A leucine on a helix of the target, a gammaproteobacterial 3-oxoacyl-[acyl-carrier-protein] synthase III family protein, sits among basic residues and is surrounded by side chains from the first helix of a 64-residue minibinder. The structures and outcomes described here reflect how a predictive model sees this interface, and none is a laboratory measurement.

Target sequence: MTKTINFGCIGYELGETCINLEDNISLCSDRKSQLFLRTMGFGTYYKTERTLGEIAQKSIEQSLEKSNLSPKDIDLVIYSSSTFGDRHGDAIDKEIARCLTNVGLEKVYPLGVYLSQCNNFFAALDIATQYIHSGRHQTILMVFTDRVLDESTRFKNLAINSDAAASCVLSTRSDLGLPLTVSGQNIKTHLTDADMINPNDNSLDKSIHDRYLTGISSVFGQMLTENKVTVNDINQVICHNFSYSALRQIATAININESLIFKENIQRFGHAYTCDTLINLNDYMNKSDINHEGQKVGVISTGLYFWGSALFTVKKEK

Starting binder: MKDKYVTLEIDDNGSPVVVLRDKDGEKIESLVVDPKKVNKEIFEEFKELELDEDDFISFHMSQI

Here is the predicted structure of the unmutated complex.
């Protein structure tokens, strides 16, 4: 019953201005927080003056360029952001229409996914795979676009936040040059935590922190079970560009050696909302010193009380 | 009176770590740091700021 879902054509666009953390660390006014931020693996971040639609357009152009894909191969677009701000002038739907028109997708229906924080990727993936399994759509483009709206929040939660967009393609078609298959995708949430999180307090309640890590182990475990694999079968883990300390806690929660977590972009651009997992997956797959054929890559994304995971398997050449 | 304290230390592998210790000097928990970012000035700043358990917990848990 379940069709193979191919995945790939990851495109992305970072903000046009690269900034060294030390040049703006005074945005974090607390000296203790500055000290921790300096030591946690971050280096530079990217800022854009462009709109969410403009950077999204660039990521889509890259996705379309990378493959045998043309705009007319796309049946549906999922357009996603977690950083919509109050806007004056053009409405967000006009911005989306302009973005998609400029890349030849003006006749493709756009659906929004906005409510899962940095887990928007897996929320969108869940919807897309259901459309594909139902037979309603065959080839779906997803685009995620986010930027810091209030510069005073650039270093929120002791992470560097970068402006970026990323896009990708899912399809049952085997002729589109999509190098991965995706399976065991699942999402979970614990919505009652929303009222327990205090945005004016840098600390989380210990029970919320424990549930956050449990949420990660839960979606990762379900991904393993659905794919009939164990942690020993996993060749790489892709997650958000959190601090090294946070990634060590995640590695413990899923019972892997932390060396399996991709960390190479923490110094480069840090956290990019939902985009950093896609960019990390793209950059891992582009490492030419690794034979990726047949590798099993576990991917995890989270918001504060949203979790998602899936297995991405690299196709074997004949 | 502080029953617990925070230090920047070198672990058994020669890597810098931030450690929460109890009053008897026993390790409670640690934070991984980027060894490329730790120098003499960073060690001195950890001493100067006199980080406590609340600081450690806040950063350990909020980084998730």
């Amino acid at each position: 019953m379940t069709k193979t879902i191919n995945f790939g054509c990851i495109g992305y666009e970072l903000g046009e201005t690269c900034i060294n953390l030390e040049d703006n660390i005074s945005l974090c006014s607390d000296r203790k927080s500055q000290l921790f931020l300096r030591t946690m693996g971050f280096g530079t971040y990217y800022k854009t003056e462009r709109t969410l639609g403009e950077i999204a357009q660039k990521s889509i152009e890259q996705s379309l360029e990378k493959s045998n894909l043309s705009p007319k191969d796309i049946d549906l677009v999922i357009y996603s952001s977690s950083t919509f701000g109050d806007r004056h002038g053009d409405a967000i739907d006009k911005e989306i229409a302009r973005c998609l028109t400029n890349v030849g997708l003006e006749k493709v229906y756009p659906l929004g996914v906005y409510l899962s924080q940095c887990n928007n990727f897996f929320a969108a993936l869940d919807i897309a795979t259901q459309y594909i399994h139902s037979g309603r759509h065959q080839t779906i483009l997803m685009v995620f676009t986010d930027r810091v709206l209030d510069e005073s929040t650039r270093f929120k939660n002791l992470a560097i936040n970068s402006d970026a967009a990323a896009s990708c393609v899912l399809s049952t078609r085997s002729d589109l040059g999509l190098p991965l298959t995706v399976s065991g995708q699942n999402i979970k949430t614990h919505l009652t935590d929303a009222d327990m999180i205090n945005p004016n307090d840098n600390s989380l309640d210990k029970s919320i922190h424990d549930r956050y890590l449990t949420g990660i182990s839960s979606v990762f475990g379900q991904m393993l079970t659905e794919n009939k694999v164990t942690v020993n079968d996993i060749n790489q883990v892709i997650c958000h560009n959190f601090s090294y300390s946070a990634l060590r806690q995640i590695a413990t929660a899923i019972n892997i050696n932390e060396s399996l977590i991709f960390k190479e972009n923490i110094q480069r651009f840090g956290h990019a909302y939902t985009c950093d997992t896609l960019i990390n997956l793209n950059d891992y797959m582009n490492k030419s010193d690794i034979n990726h054929e047949g590798q099993k890559v576990g991917v995890i994304s989270t918001g504060l009380y949203f979790w998602g995971s899936a297995l991405f398997t690299v196709k074997k050449e004949k | 009176m502080k029953d617990k304290y925070v230090t920047l230390e070198i672990d058994d592998n020669g890597s810098p770590v931030v450690v929460l210790r109890d009053k008897d000097g026993e390790k409670i928990e640690s934070l991984v740091v980027d060894p490329k970012k730790v120098n003499k000035e960073i060690f001195e700043e950890f001493k100067e700021l006199e980080l406590d358990e609340d600081d450690f917990i806040s950063f350990h848990m909020s980084q998730i």

That leucine is target Leu35. Each step modifies the current lead, initially the starting binder, and is judged against it.

Step 1 makes the swap I64M at the binder's C-terminus, where isoleucine rests against target Tyr212. The change is predicted to be neutral and is not kept. Methionine retains Tyr212 and also reaches target His209, with no evident gain.

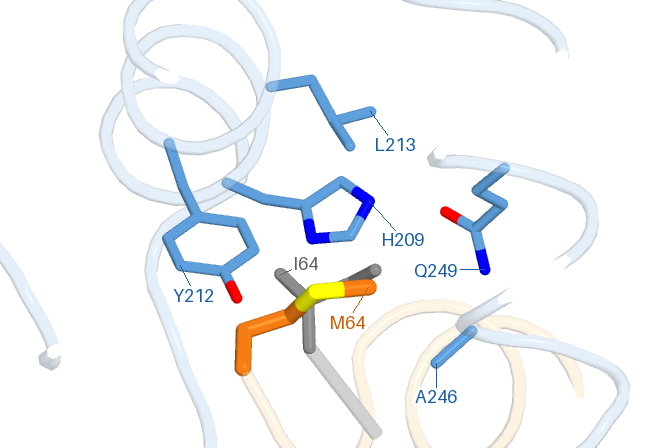
I64M, with the old side chain gray, the new one orange, and target residues including His209 and Tyr212 blue. These views use one predicted model apiece and draw its polar contacts as dashes; a bond that most other predictions lack is treated as absent in the text.

Step 2, K37Y, replaces a loop lysine that lies against target Arg38 and hydrogen-bonds to the backbone of target Phe42. The variant is predicted to bind worse and is dropped. Tyrosine instead touches target Gly41 and bonds to target Gln267, apparently a poor exchange for the backbone bond.

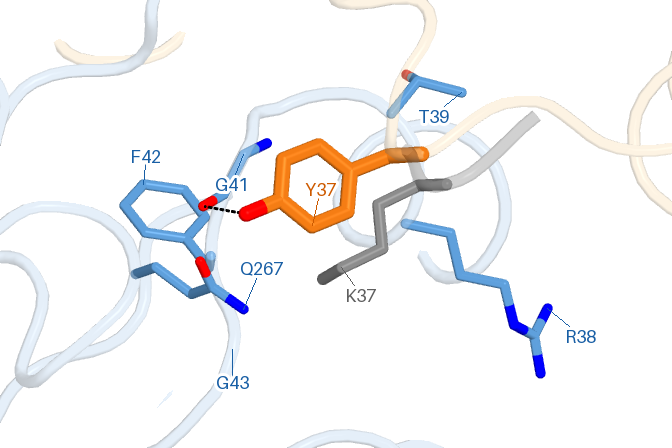
K37Y near target Arg38, Gly41, Phe42 and Gln267.

Step 3 introduces S58R in the second helix, where serine touches target Ser203. The swap is computed to be favorable and enters the current lead. Arginine forms a salt bridge with target Asp30, hydrogen-bonds to target Ser33 and lies along target Leu158. Its length and charge probably secure partners beyond the reach of serine.

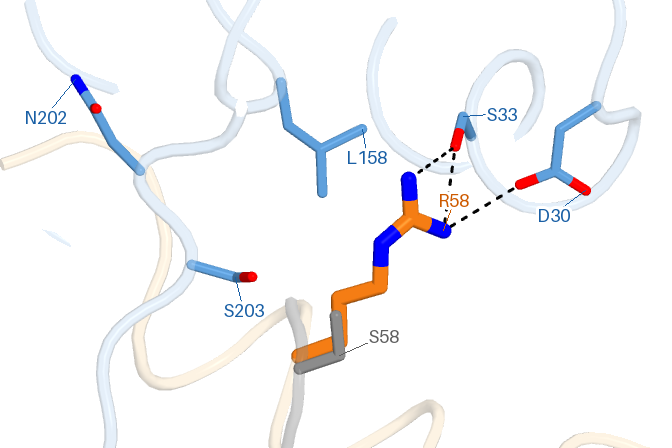
S58R with target Asp30, Ser33, Leu158 and Ser203.

Step 4 combines V32I, D34Y, K37L and I64Q. Strand residue Val32 touches target Arg248, loop residue Asp34 meets target Thr39, Gly41 and Tyr244, and Lys37 and Ile64 sit as before. The set is expected to hurt and is discarded. Ile32 and Tyr34 preserve the old contacts, whereas Leu37 and Gln64 only graze the target. Those losses are plausible causes, though neither is isolated.

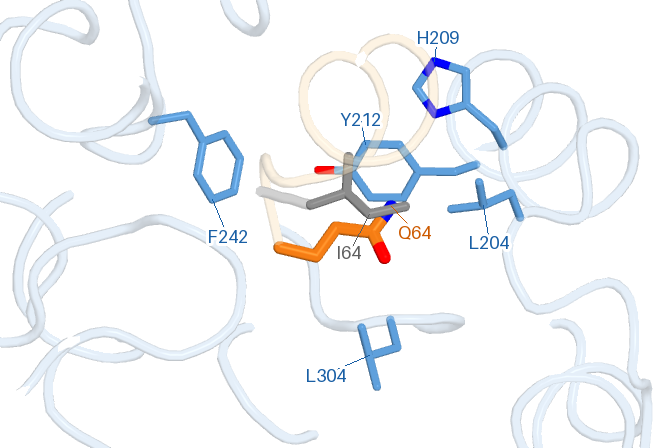
I64Q among target His209, Tyr212, Phe242 and Leu304.

Step 5 applies L49R, R58S, M61E and Q63M. In the binder's helices, Leu49 contacts target Arg31, Lys32 and Leu35, Arg58 pairs with target Asp30, and Met61 meets target Lys206 and His209. In its tail, Gln63 touches target Phe36 and bonds to target Ser243. Predicted to be strongly deleterious, the combination is rejected. The binder can no longer be placed reliably, so its contacts cannot be read. Undoing step 3 probably contributes, but the share of each swap is unknown.

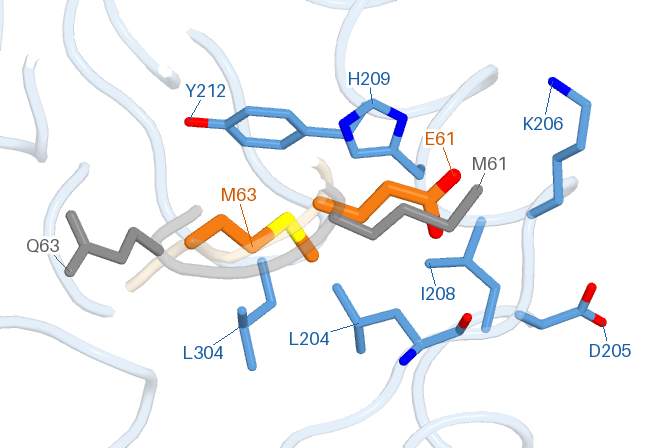
Q63M and M61E with target Asp205, Lys206, His209 and Tyr212.

Step 6, F59L, alters a second-helix residue nestled among target Lys32, Phe36 and Leu158. The result is computed to be unfavorable, so phenylalanine stays. Leucine keeps Phe36 and finds target Met40 but loses Lys32 and Leu158, suggesting that the broader ring spans this patch better.

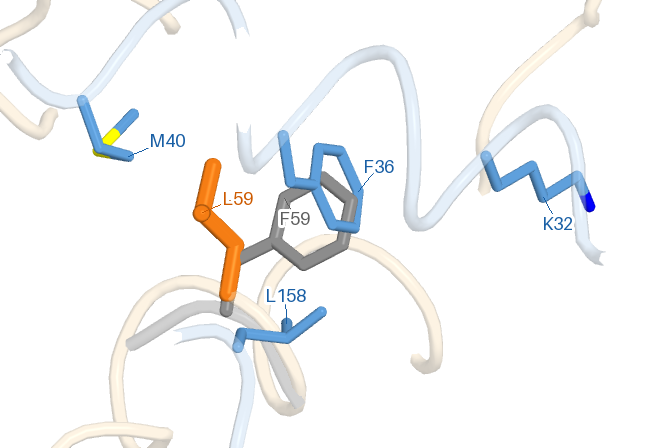
F59L amid target Lys32, Phe36, Met40 and Leu158.

Step 7 brings together N13Q, I57Q, H60K and Q63G. Binder Asn13 and Ile57 have no stable target contact, His60 in the second helix touches target Gln249 and shares a backbone hydrogen bond with it, and Gln63 bonds to target Ser243. This design is predicted to bind better and becomes the current lead. Gln13 and Gln57 still lack steady partners, and Lys60 keeps the Gln249 bond. Gly63 bonds backbone to backbone with target Asn157 and Ser243, while binder Met61 and Ile64 gain backbone bonds to target Leu204 and Asn157, respectively. Glycine may let the tail settle closer, but no swap can be credited alone.

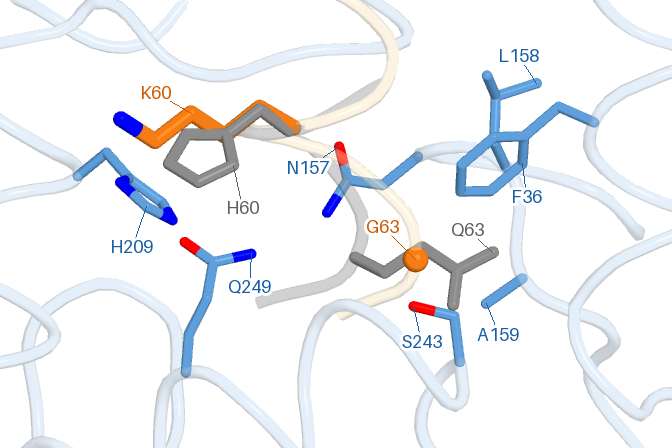
Q63G and H60K with target Asn157, His209, Ser243 and Gln249.

Step 8 places L51Y in the loop between the helices, where leucine leans on target Lys32. The swap is expected to hurt and is not adopted. Tyrosine bonds to the Lys32 backbone and reaches target Leu35, but contacts shift elsewhere, with binder Ile42 leaving target Thr39. Accommodating the larger ring may displace the binder.

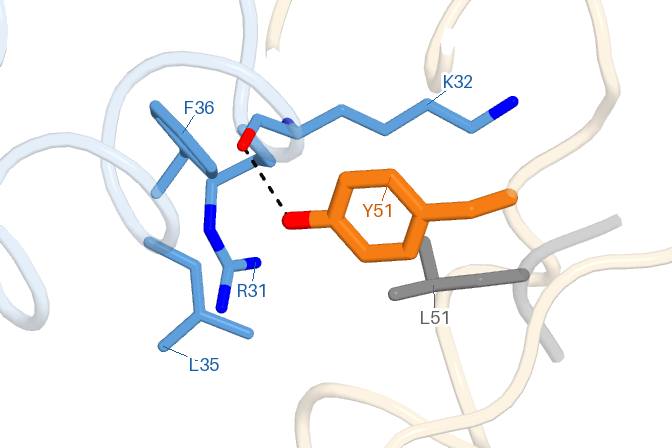
L51Y beside target Lys32, Leu35 and Phe36.

Step 9, L49P, changes the first-helix leucine lying across target Arg31, Lys32 and Leu35. The variant is predicted to bind far worse and is dropped. Proline retains only Lys32. It covers less surface and, lacking a backbone amide hydrogen, probably also disturbs the helix.

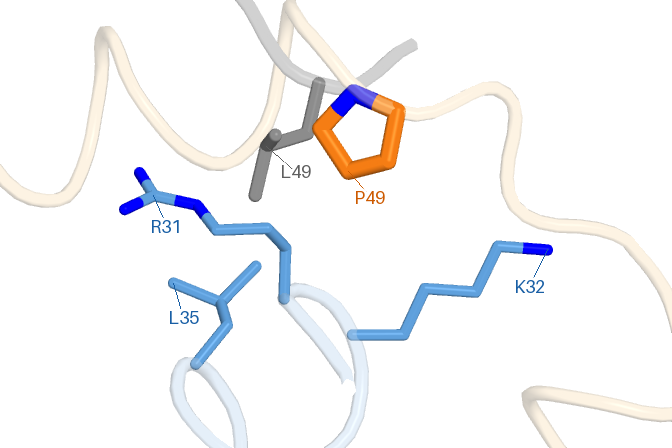
L49P facing target Arg31, Lys32 and Leu35.

Step 10 tries I64L, with isoleucine now touching target Tyr212 and Phe242 and making a backbone bond to target Asn157. The computed effect is neutral, and the current lead stands. Leucine keeps the aromatic neighbors without that bond. Together with step 1, this suggests tolerance for hydrophobic side chains of similar size.

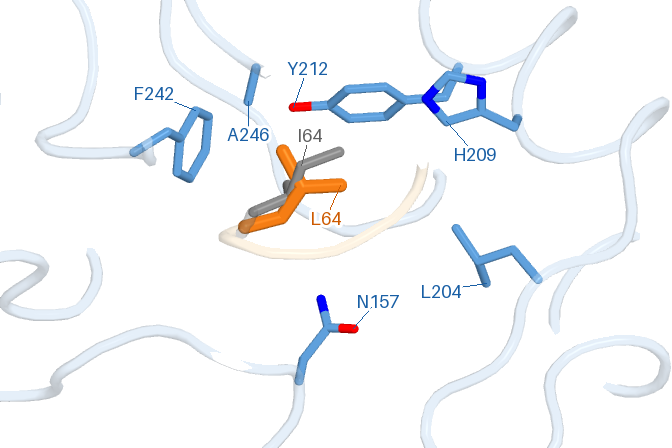
I64L near target Asn157, Tyr212 and Phe242.

Step 11 makes S62L in the tail, where serine contacts target Phe36 and Leu158 and bonds to the backbone of target Asn202. The swap is predicted to be deleterious and is set aside. Leucine merely brushes target Asn157, and neighboring binder Met61 loses contacts. The larger side chain has no hydroxyl to bond with and may not fit here.

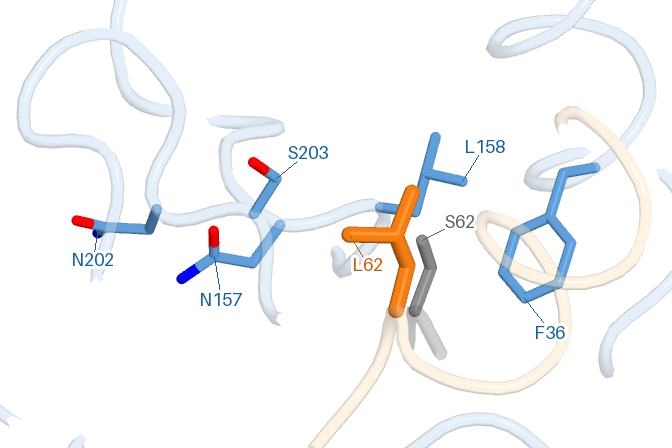
S62L with target Phe36, Asn157, Leu158 and Asn202.

Step 12, E45P, replaces a first-helix glutamate that forms a salt bridge with target Arg31 and rests on target Leu35. It is computed to be unfavorable and is not kept. Proline holds Leu35 but loses the bridge, and binder Lys37 releases target Phe42. Both lost charge and helix strain may contribute.

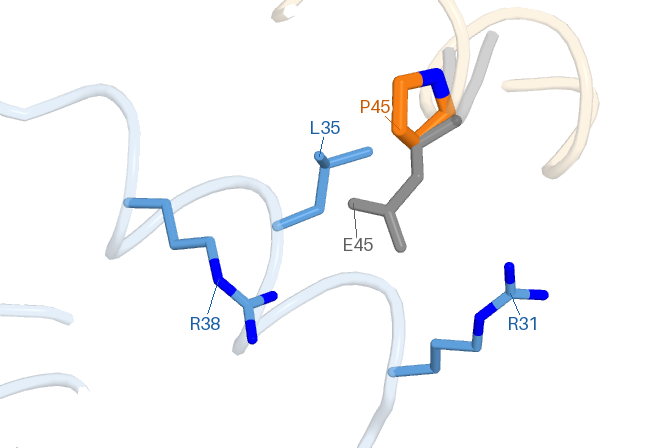
E45P opposite target Arg31, Leu35 and Arg38.

Step 13 makes E45W at the same Arg31-paired glutamate. The variant is predicted to bind worse, so glutamate remains. Tryptophan spreads over target Arg31, Gln34 and Leu35 without a salt bridge. Both replacements remove the negative charge, which suggests that it matters more than added surface on this basic face.

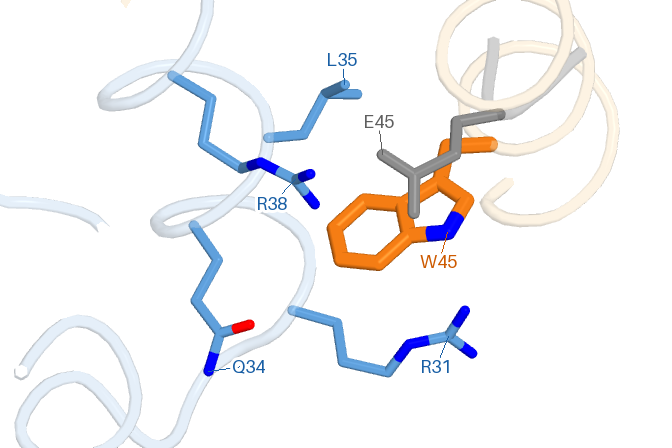
E45W with target Arg31, Gln34, Leu35 and Arg38.

Step 14, E48D, shortens another first-helix glutamate paired with target Arg31. The change is expected to hurt and is discarded. Aspartate keeps the salt bridge, so the local contacts do not explain the result. Binder Lys60 and Met61 lose backbone bonds to the target, possibly reflecting a shifted pose.

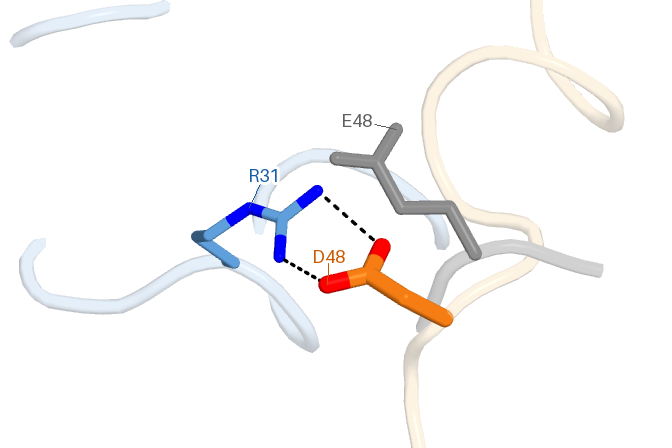
E48D beside target Arg31.

Step 15 introduces L49Y, where leucine meets target Arg31, Lys32 and Leu35. The swap is computed to be strongly unfavorable, and leucine is retained. Tyrosine keeps these neighbors and adds a hydrogen bond to Arg31, but binder Glu45 loses its bridge to that arginine. Considered alongside proline, this suggests a site closely fitted to leucine's size and nonpolar shape.

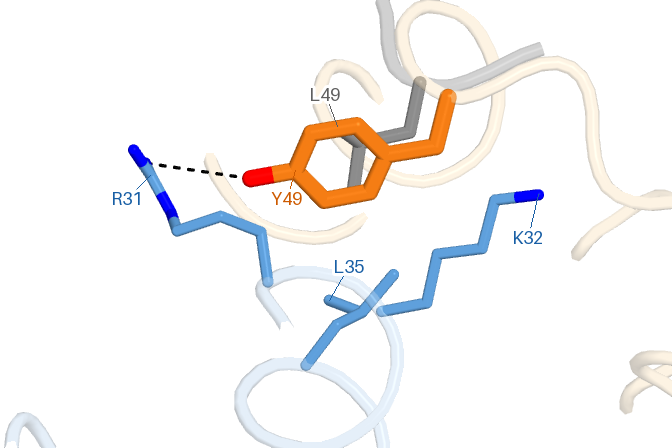
L49Y against target Arg31, Lys32 and Leu35.

Step 16, V32W, changes the third-strand valine that touches target Arg248. Predicted to be beneficial, it joins the current lead. Tryptophan extends across target Tyr244, Arg248 and Gln249, while binder Leu31, Val33 and Pro35 gain contacts with target Ser245, Met40 and Tyr244, respectively. The broad indole probably covers helix surface that valine leaves open.

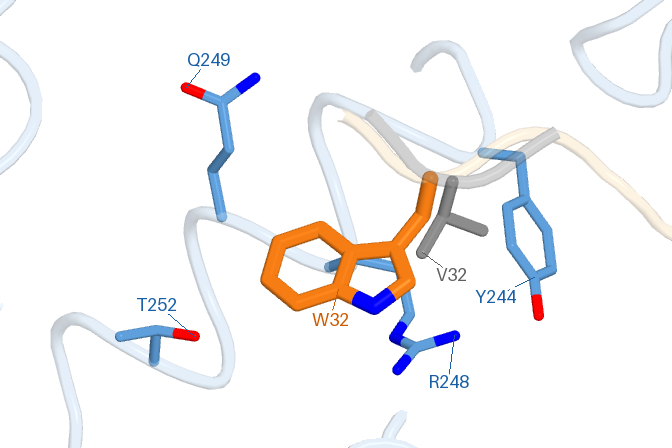
V32W with target Tyr244, Arg248, Gln249 and Thr252.

Step 17, F46Y, adds a hydroxyl to a first-helix ring resting on target Leu35. The variant is predicted to bind much worse and is rejected. Tyrosine keeps Leu35, touches target Arg31 and hydrogen-bonds to target Gln34 and Arg38, while binder Val33, Pro35 and Lys37 lose contacts. Satisfying the hydroxyl may move the binder at the expense of that loop.

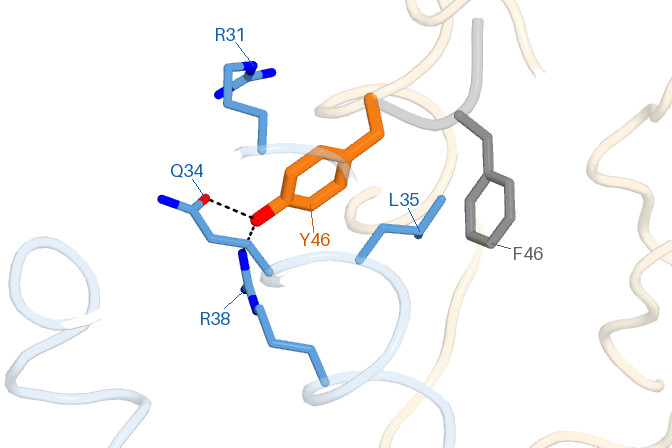
F46Y, with the old binder laid onto the new pose, near target Arg31, Gln34, Leu35 and Arg38.

The best design overall comes from step 16. It carries N13Q, V32W, I57Q, S58R, H60K and Q63G, has a confidently modelled interface, and is predicted to bind far better than the starting binder.

Final binder: MKDKYVTLEIDDQGSPVVVLRDKDGEKIESLWVDPKKVNKEIFEEFKELELDEDDFQRFKMSGI

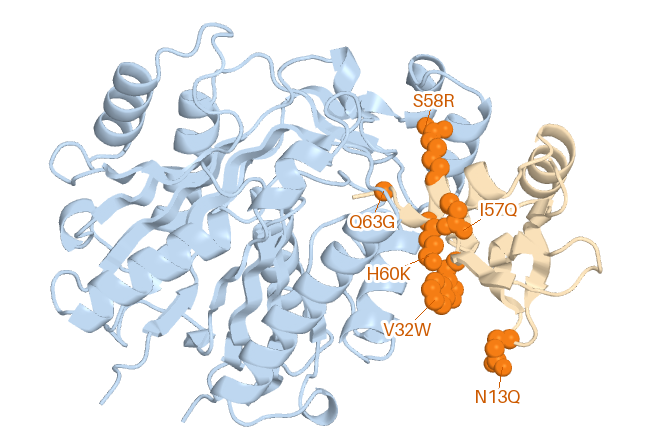
The final complex, with the target pale blue, the binder pale orange, and side chains that differ from the start as orange spheres.

The predictions favor a binder that meets the target's Leu35 helix with nonpolar side chains bordered by acids. Binder Ile42, Phe46, Leu49, Leu51 and Phe59 supply the nonpolar surface, while Glu45, Glu48 and Asp55 end up paired with target Arg38, Arg31 and Lys32, respectively. Arginine at binder position 58 suits target Asp30, tryptophan at 32 suits the surface around target Tyr244, and lysine at 37 reaches the target backbone. The favored tail has small residues at 62 and 63, with backbone bonds to target Asn157 and Ser243, and ends in a medium-sized hydrophobic residue against target Tyr212.

The predictions disfavor proline in the first helix, tyrosine at binder positions 37, 46, 49 or 51, leucine at 59 or 62, removing the charge at 45 and shortening the acid at 48. An added hydrogen bond is not expected to help when it comes at the cost of the surrounding fit.